Nanobody replacements against a Capnocytophaga leucine-rich repeat protein

The site on this leucine-rich repeat domain-containing protein from Capnocytophaga mixes leucines and cysteines with acidic and basic side chains, mostly on loops. The chemical problem for a nanobody is to cover the nonpolar surface while accommodating the charges beside it. All structures and binding effects here are computed estimates, which only experiments could confirm.

Target: MKKYVLNQERNTLLKWLDHSSNIVDMQKDTFLKDITIIGECAFLDCITLEEVILPNKLTTIKHGAFLGCQKLTKIHIPDSVTQWEFSAFLCCESLDFSTLPKRIIETKLNQTIDMPDFIERLLYERINF

Starting nanobody: QVQLQESGGGLVQAGGSLRLSCAASGSFDFIDLMGWYRQAPGKEREFVATITSGGSSIYADSVKGRFTISRDNAKNTVYLQMNSLKPEDTAVYYCAVLAFRPSSDDGNYVYWGQGTQVTVSS

The predicted pose of the binder on its target:
């Protein structure tokens, strides 16, 4: 069974398909270990997911990447991540945000993030009116 | 190619109710997000509500408690039940979806409906 979808360049995880997983270790997968981007809504509503180990080459975590991962408690964000949207972790009700890297926590403290505004921006920016 | 078919708009008195529907059809693997936006005359388009494929819903503060979003995944249809309507809810309401199509670099595409008018009279 196919567990995930990559883009044509194979540098972006577009979608995680195995919604029965509780631990996803991307560093142990031949292709996932080399991706640089977690795509928009890639882990949307992965409600059994408790832990994610992100690949060491990752640079970017896009909008809604972990939206609705209600059981997610452990995520290791490597130092290589330089582009991210805090909205990636919205509705992660079990995630203790104090365990995230200080640089990510400091961004949240300096910004007001509203879930409706995030979703509107995600949808709106994909299509011009 | 995704087509959106909206229905349910109209004229209603303040305090009344309306139910909007939007059915998605066409070529896609999943629809990740389905939602509603609105635009009143002279104002920017604003978010109303969205619902994920797993049933998580998010509402604008101005509609919480009055509007309920739901979806039928088998029919690829999203609904907006609008109760206790106010004149301030008068707007064109747009259905929007985020559809997953793995043949692209992003995988996700946004599609918009043509809009349906909701008019709430005092």
């Amino acid at each position: 069974m196919k567990k995930y979808v990559l883009n044509q360049e194979r540098n972006t995880l577009l979608k995680w398909l195995d919604h029965s997983s509780n631990i996803v270790d991307m560093q142990k997968d031949t292709f996932l270990k080399d991706i640089t981007i977690i795509g928009e809504c890639a882990f949307l509503d992965c409600i059994t997911l408790e832990e994610v180990i992100l690949p060491n080459k990752l640079t970017t975590i896009k909008h809604g990447a972990f939206l609705g991962c209600q059981k997610l408690t452990k995520i290791h964000i490597p130092d290589s991540v330089t582009q991210w949207e805090f909205s990636a972790f919205l509705c992660c009700e079990s995630l203790d945000f104090s365990t995230l890297p200080k640089r990510i926590i400091e961004t949240k403290l300096n910004q007001t993030i509203d879930m409706p505004d995030f979703i509107e921006r995600l949808l709106y920016e994909r299509i011009n009116f | 190619q995704v087509q959106l078919q909206e229905s349910g708009g109209g004229l209603v008195q303040a305090g009344g109710s309306l139910r909007l529907s939007c059915a998605a059809s066409g070529s896609f693997d999943f629809i990740d997000l389905m939602g509603w936006y609105r635009q009143a005359p002279g104002k920017e388009r604003e978010f109303v509500a969205t619902i994920t494929s797993g049933g998580s819903s998010i509402y604008a503060d101005s509609v919480k408690g009055r509007f309920t979003i739901s979806r039928d995944n088998a029919k690829n249809t999203v609904y907006l039940q609008m109760n206790s309507l106010k004149p301030e809810d008068t707007a064109v309401y747009y259905c929007a979806v985020l559809a997953f199509r793995p043949s692209s670099d992003d995988g996700n595409y946004v599609y918009w409906g043509q809009g349906t008018q909701v008019t709430v009279s005092s």

Numbering is sequential along each chain, with no antibody scheme. Initially, binder CDR1 meets target K15, C41 and L44, CDR2 meets target L44, D45 and L67, and CDR3 reaches target V5, L14, K15 and E40. Every replacement is in the binder, and each trial is made from and compared with the reference, the best design so far.

1. P102E in CDR3 gives stronger predicted binding and becomes the reference. Proline only grazes target V5, whereas glutamate rests against it and forms a salt bridge with target K2. The longer, acidic side chain probably helps by supplying both contacts.

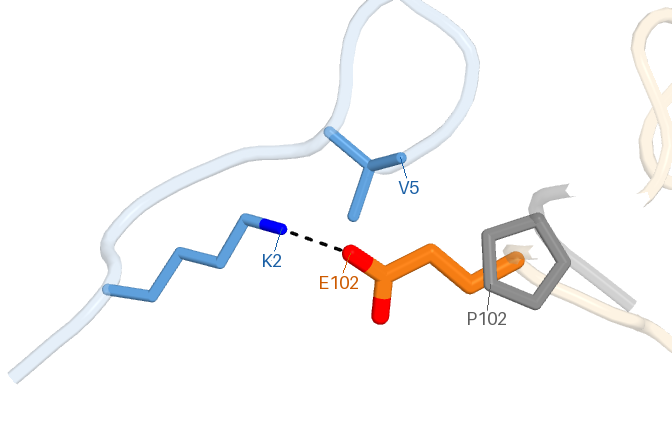
P102E beside target K2 and V5, with the old side chain gray, the new one orange and target residues blue. In every panel, a dashed line is a polar contact in that particular model; some don't hold up in repeat predictions, and the text doesn't count them.

2. T52F in CDR2 leaves predicted binding about the same and is not kept. Threonine touches target L44 and hydrogen-bonds to target D45. Phenylalanine loses that bond but lies against target L44, D45 and L67, while binder Y37 gains contact with target E120. Added packing may offset the missing bond.

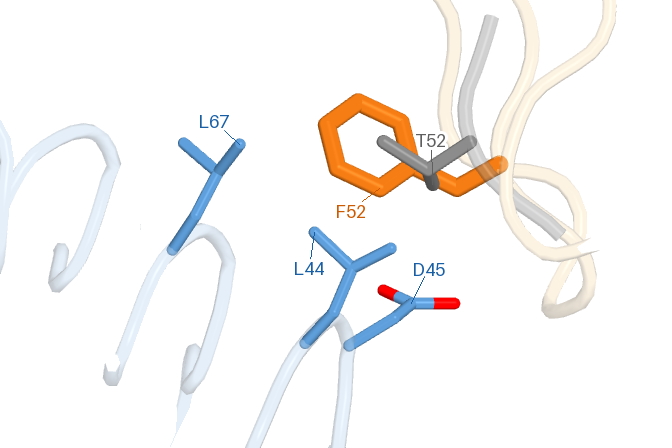
T52F with target L44, D45 and L67.

3. I58E in CDR2, with F100I and D105T in CDR3, ranks far worse and is discarded. In the reference, these positions respectively touch target C91, cover target V5, L14 and K15, and hydrogen-bond to the target Q8 backbone. The variant cannot be placed reliably, so its contacts are unknown. Charging one nonpolar contact and shrinking another could both be costly.

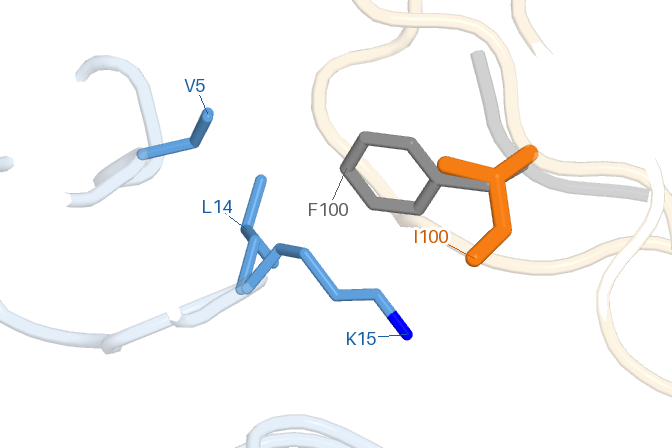
F100I overlaid on the reference pose, with target V5, L14 and K15.

4. T52E, S53K and S56T, all in CDR2, are predicted to destabilize the complex greatly, so the reference stands. The original residues hydrogen-bond to target D45 (positions 52 and 53) and Q70 (position 56). None of the new ones maintains contact with the target. Glutamate beside target D45 may be repelled, although this trial does not isolate it.

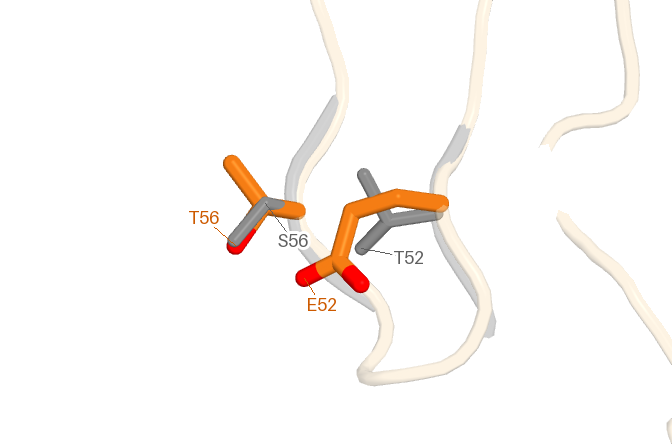
T52E and S56T with the old binder overlaid on the new pose, where no target residue is near enough to draw.

5. G54A in CDR2, with D105N and N108T in CDR3, is computed to be favorable, and all three carry forward. Alanine keeps the backbone hydrogen bond to target D45 and adds packing against it. Binder N105 retains the bond to the target Q8 backbone while shedding a charge. Binder T108 hydrogen-bonds to target E40, where asparagine bonded to that residue's backbone. The gain may reflect several refinements of existing contacts.

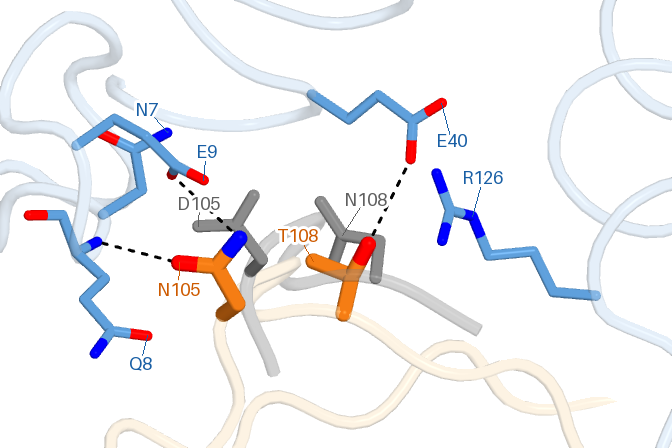
D105N and N108T with target N7, Q8, E9, E40 and R126.

6. D32M in CDR1 ranks level with the reference, which is retained. Aspartate forms a salt bridge with target K15 and touches target L44. Methionine gives up the bridge and lies along target K15, C41 and L44, and binder L33 also gains contact with target L44. Nonpolar contact appears to compensate for the ion pair.

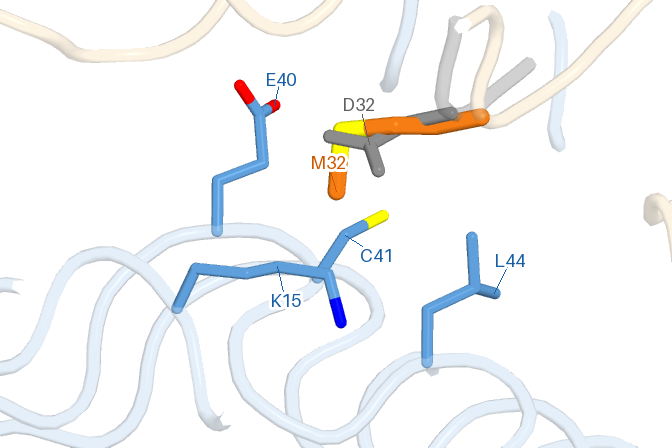
D32M with target K15, E40, C41 and L44.

7. With L33N in CDR1 and D106E and V110I in CDR3, predicted binding is much weaker, and the set is dropped. The nanobody binds in another orientation. Position 33 exchanges packing against target L67 for glancing contacts, position 106 loses its salt bridge with target R126, and position 110 moves from target R126 to F118 and R121. A polar amide may be a poor substitute for leucine here, but the rearrangement obscures individual effects.

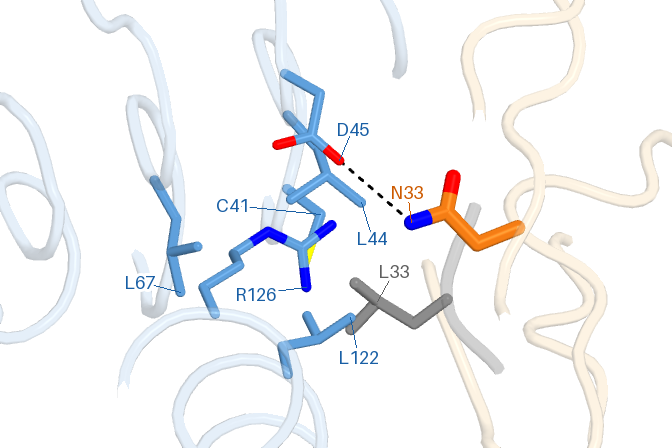
L33N with target C41, L44, D45, L67, L122 and R126.

8. T50F and T52H in CDR2, with Y111H in CDR3, are expected to reduce affinity sharply and are not adopted. Binder F50 gains packing against target I119 and L123, but H52 loses the hydrogen bond to target D45 and contact with target L44 and L67. Position 111 stays off the interface. As the nanobody moves, its A54 leaves target D45 and its S56 leaves target C91. Since a ring at 52 was tolerated in trial 2, bulk there alone is an unlikely explanation; two rings together may displace CDR2.

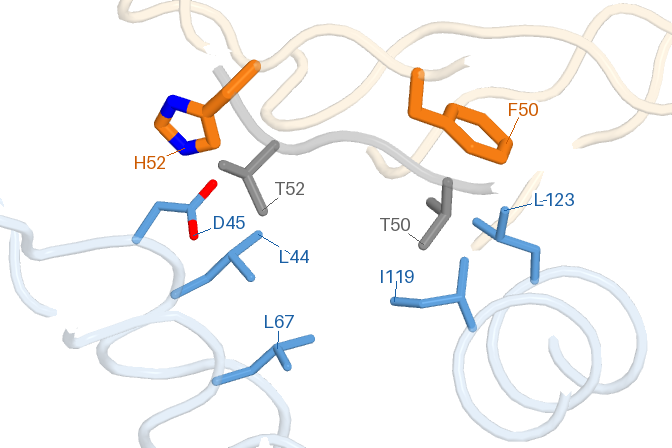
T52H and T50F with target L44, D45, L67, I119 and L123.

9. S53P in CDR2, with L98K and A99V in CDR3, is predicted to stabilize the complex, giving a new reference. Binder L98 only brushes target C41, whereas K98 forms salt bridges with target E40 and D117. Proline trades serine's hydrogen bonds to target D45 for contact with target L44, which binder L33 also reaches in the adjusted pose. Position 99 has no lasting contact either way. Pairing lysine with two acids is a plausible, though not isolated, source of the gain.

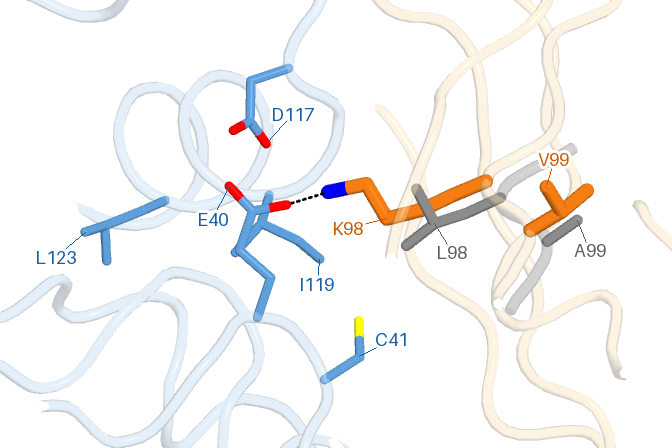
L98K and A99V with target E40, C41, D117, I119 and L123.

10. A54S in CDR2, with A96V and K98Y in CDR3, ranks worse and is set aside. Serine keeps the backbone bond to target D45 and swaps packing for another hydrogen bond. Binder V96 and Y98 both gain contact with target F118, but the salt bridges to target E40 and D117 disappear. The new contacts probably fail to repay that loss.

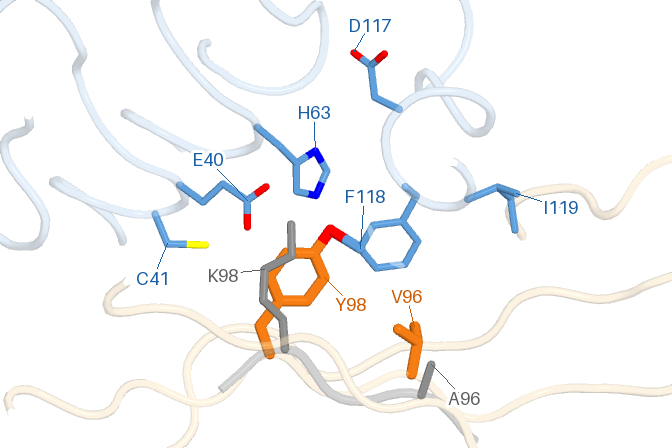
K98Y and A96V with target E40, C41, H63, D117, F118 and I119.

11. T52S and Y59F in CDR2, with V110D in CDR3, are expected to enhance affinity and enter the reference. Serine preserves the hydrogen bond to target D45 and contact with target L44, but no longer reaches target L67. Position 59 remains off the interface, while D110 brings a like charge near target E40, where valine had no persistent contact. These local changes do not explain the gain. The accompanying repositioning might: binder D32 now touches target C41, binder I58 target L67, and binder N105 target Q8.

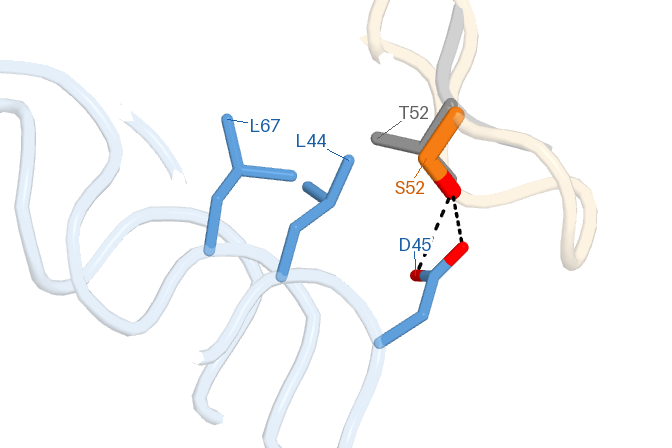
T52S with target L44, D45 and L67.

12. I58Y in CDR2, with K98F and N105Y in CDR3, is computed to be highly unfavorable and goes no further. The nanobody shifts, and binder Y58 touches only target L90, where isoleucine also covered L67 and C91. Binder F98 loses the salt bridge with target E40. Binder Y105 still touches target Q8 but lacks the hydrogen bonds to its backbone and to target E9. The rings seem to add bulk at the expense of specific interactions.

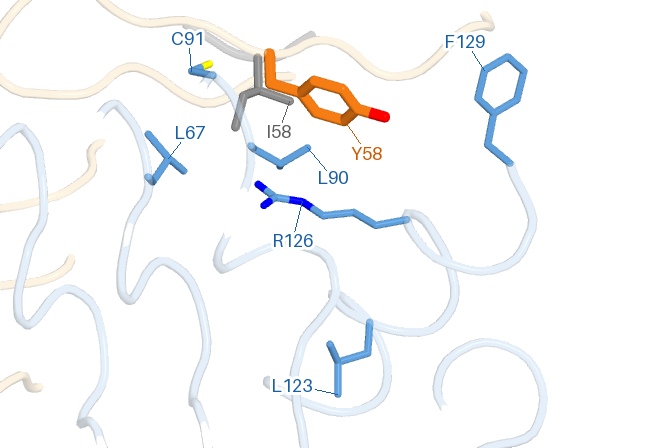
I58Y with target L67, L90, C91, L123, R126 and F129.

13. Predicted binding is far weaker with L33R in CDR1 and F100E and N105G in CDR3, so the reference is unchanged. No dependable binding mode emerges. The set puts charges where leucine covered target C41 and L44 and phenylalanine covered target V5, L14 and K15. It also removes the side chain at target Q8 and E9. The cost of burying charges is a likely contributor.

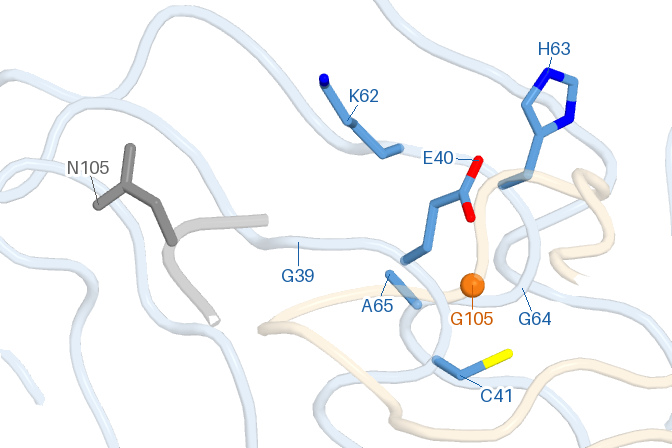
N105G overlaid on the reference pose, with target G39, E40, C41, K62, H63, G64 and A65.

14. D32L in CDR1 is computed to be roughly neutral and is not retained. Leucine touches target K15, C41 and L44 without aspartate's salt bridge to K15. The pose adjusts, letting binder T108 hydrogen-bond to target E40 and taking binder D110 away from that acid. As with methionine, the salt bridge appears replaceable.

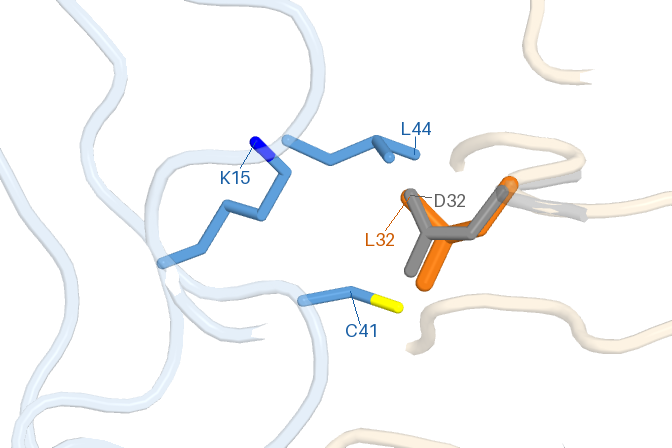
D32L with target K15, C41 and L44.

15. L33F in CDR1, S56E in CDR2 and D106N in CDR3 together rank much worse and are discarded. The old residues respectively contact target C41 and L44, contact target C91, and skim target L14. The variant's placement is too uncertain to assign contacts. Phenylalanine may crowd the leucine's space, or glutamate may sit poorly against cysteine.

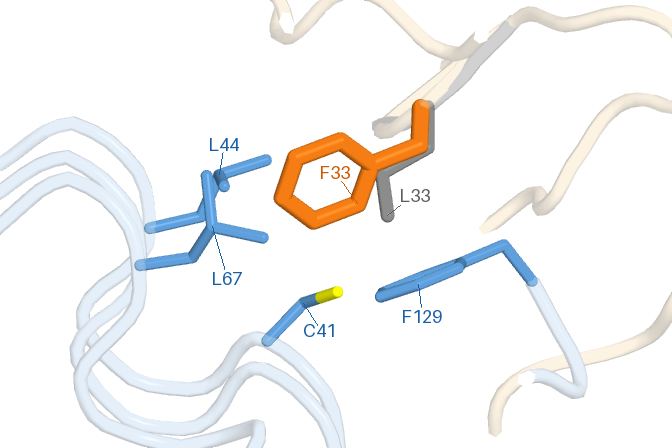
L33F overlaid on the reference pose, with target C41, L44, L67 and F129.

16. A54N and I58R in CDR2, with G107R in CDR3, are predicted to destabilize the complex severely, and the reference holds. Previously, alanine sat against target D45, isoleucine covered target L67, L90 and C91, and glycine grazed target L14. The variant yields no trustworthy pose. Arginine seems ill suited to the nonpolar patch at 58, though enlarging either small residue could also interfere.

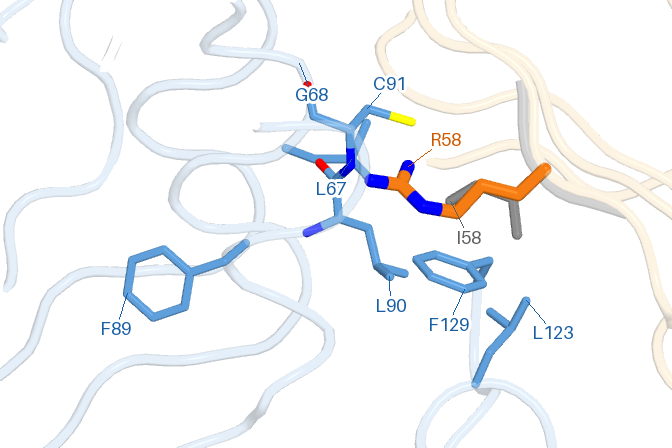
I58R overlaid on the reference pose, with target L67, G68, F89, L90, C91, L123 and F129.

The best design is the reference from trial 11, combining the replacements of trials 1, 5, 9 and 11. Its predicted binding is much stronger than the start's, and its interface is modelled with confidence.

Final nanobody: QVQLQESGGGLVQAGGSLRLSCAASGSFDFIDLMGWYRQAPGKEREFVATISPAGSSIFADSVKGRFTISRDNAKNTVYLQMNSLKPEDTAVYYCAVKVFRESSNDGTYDYWGQGTQVTVSS

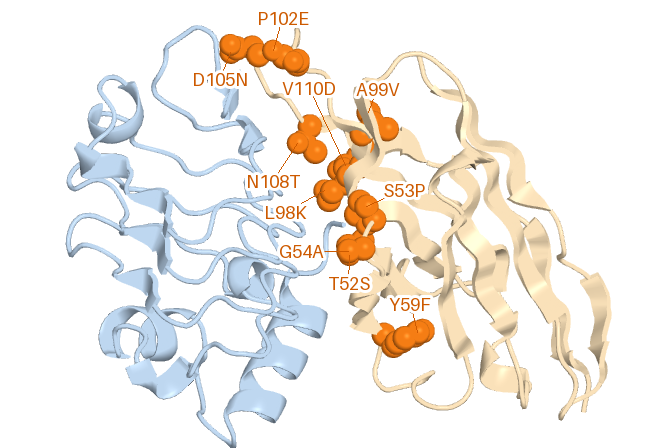
The final complex, with the target pale blue, the binder pale orange and side chains that differ from the start as orange spheres.

The predictions favor nonpolar side chains at three binder positions: L33 against target C41 and L44, I58 against target L67, L90 and C91, and F100 against target V5, L14 and K15. Every set altering one of these ranks far worse, although none changes it alone. Around them, the predictions favor complementary charges, with binder E102 at target K2 (the only gain from a single replacement) and binder K98 at target E40. Compact binder residues S52, P53 and A54 suit target L44 and D45, and the binder N105 amide suits target Q8 and E9. Binder position 32 accepts aspartate, methionine or leucine about equally. The predictions argue against charging the nonpolar contacts, trading binder K98 for an aromatic ring, or enlarging several CDR2 residues at once.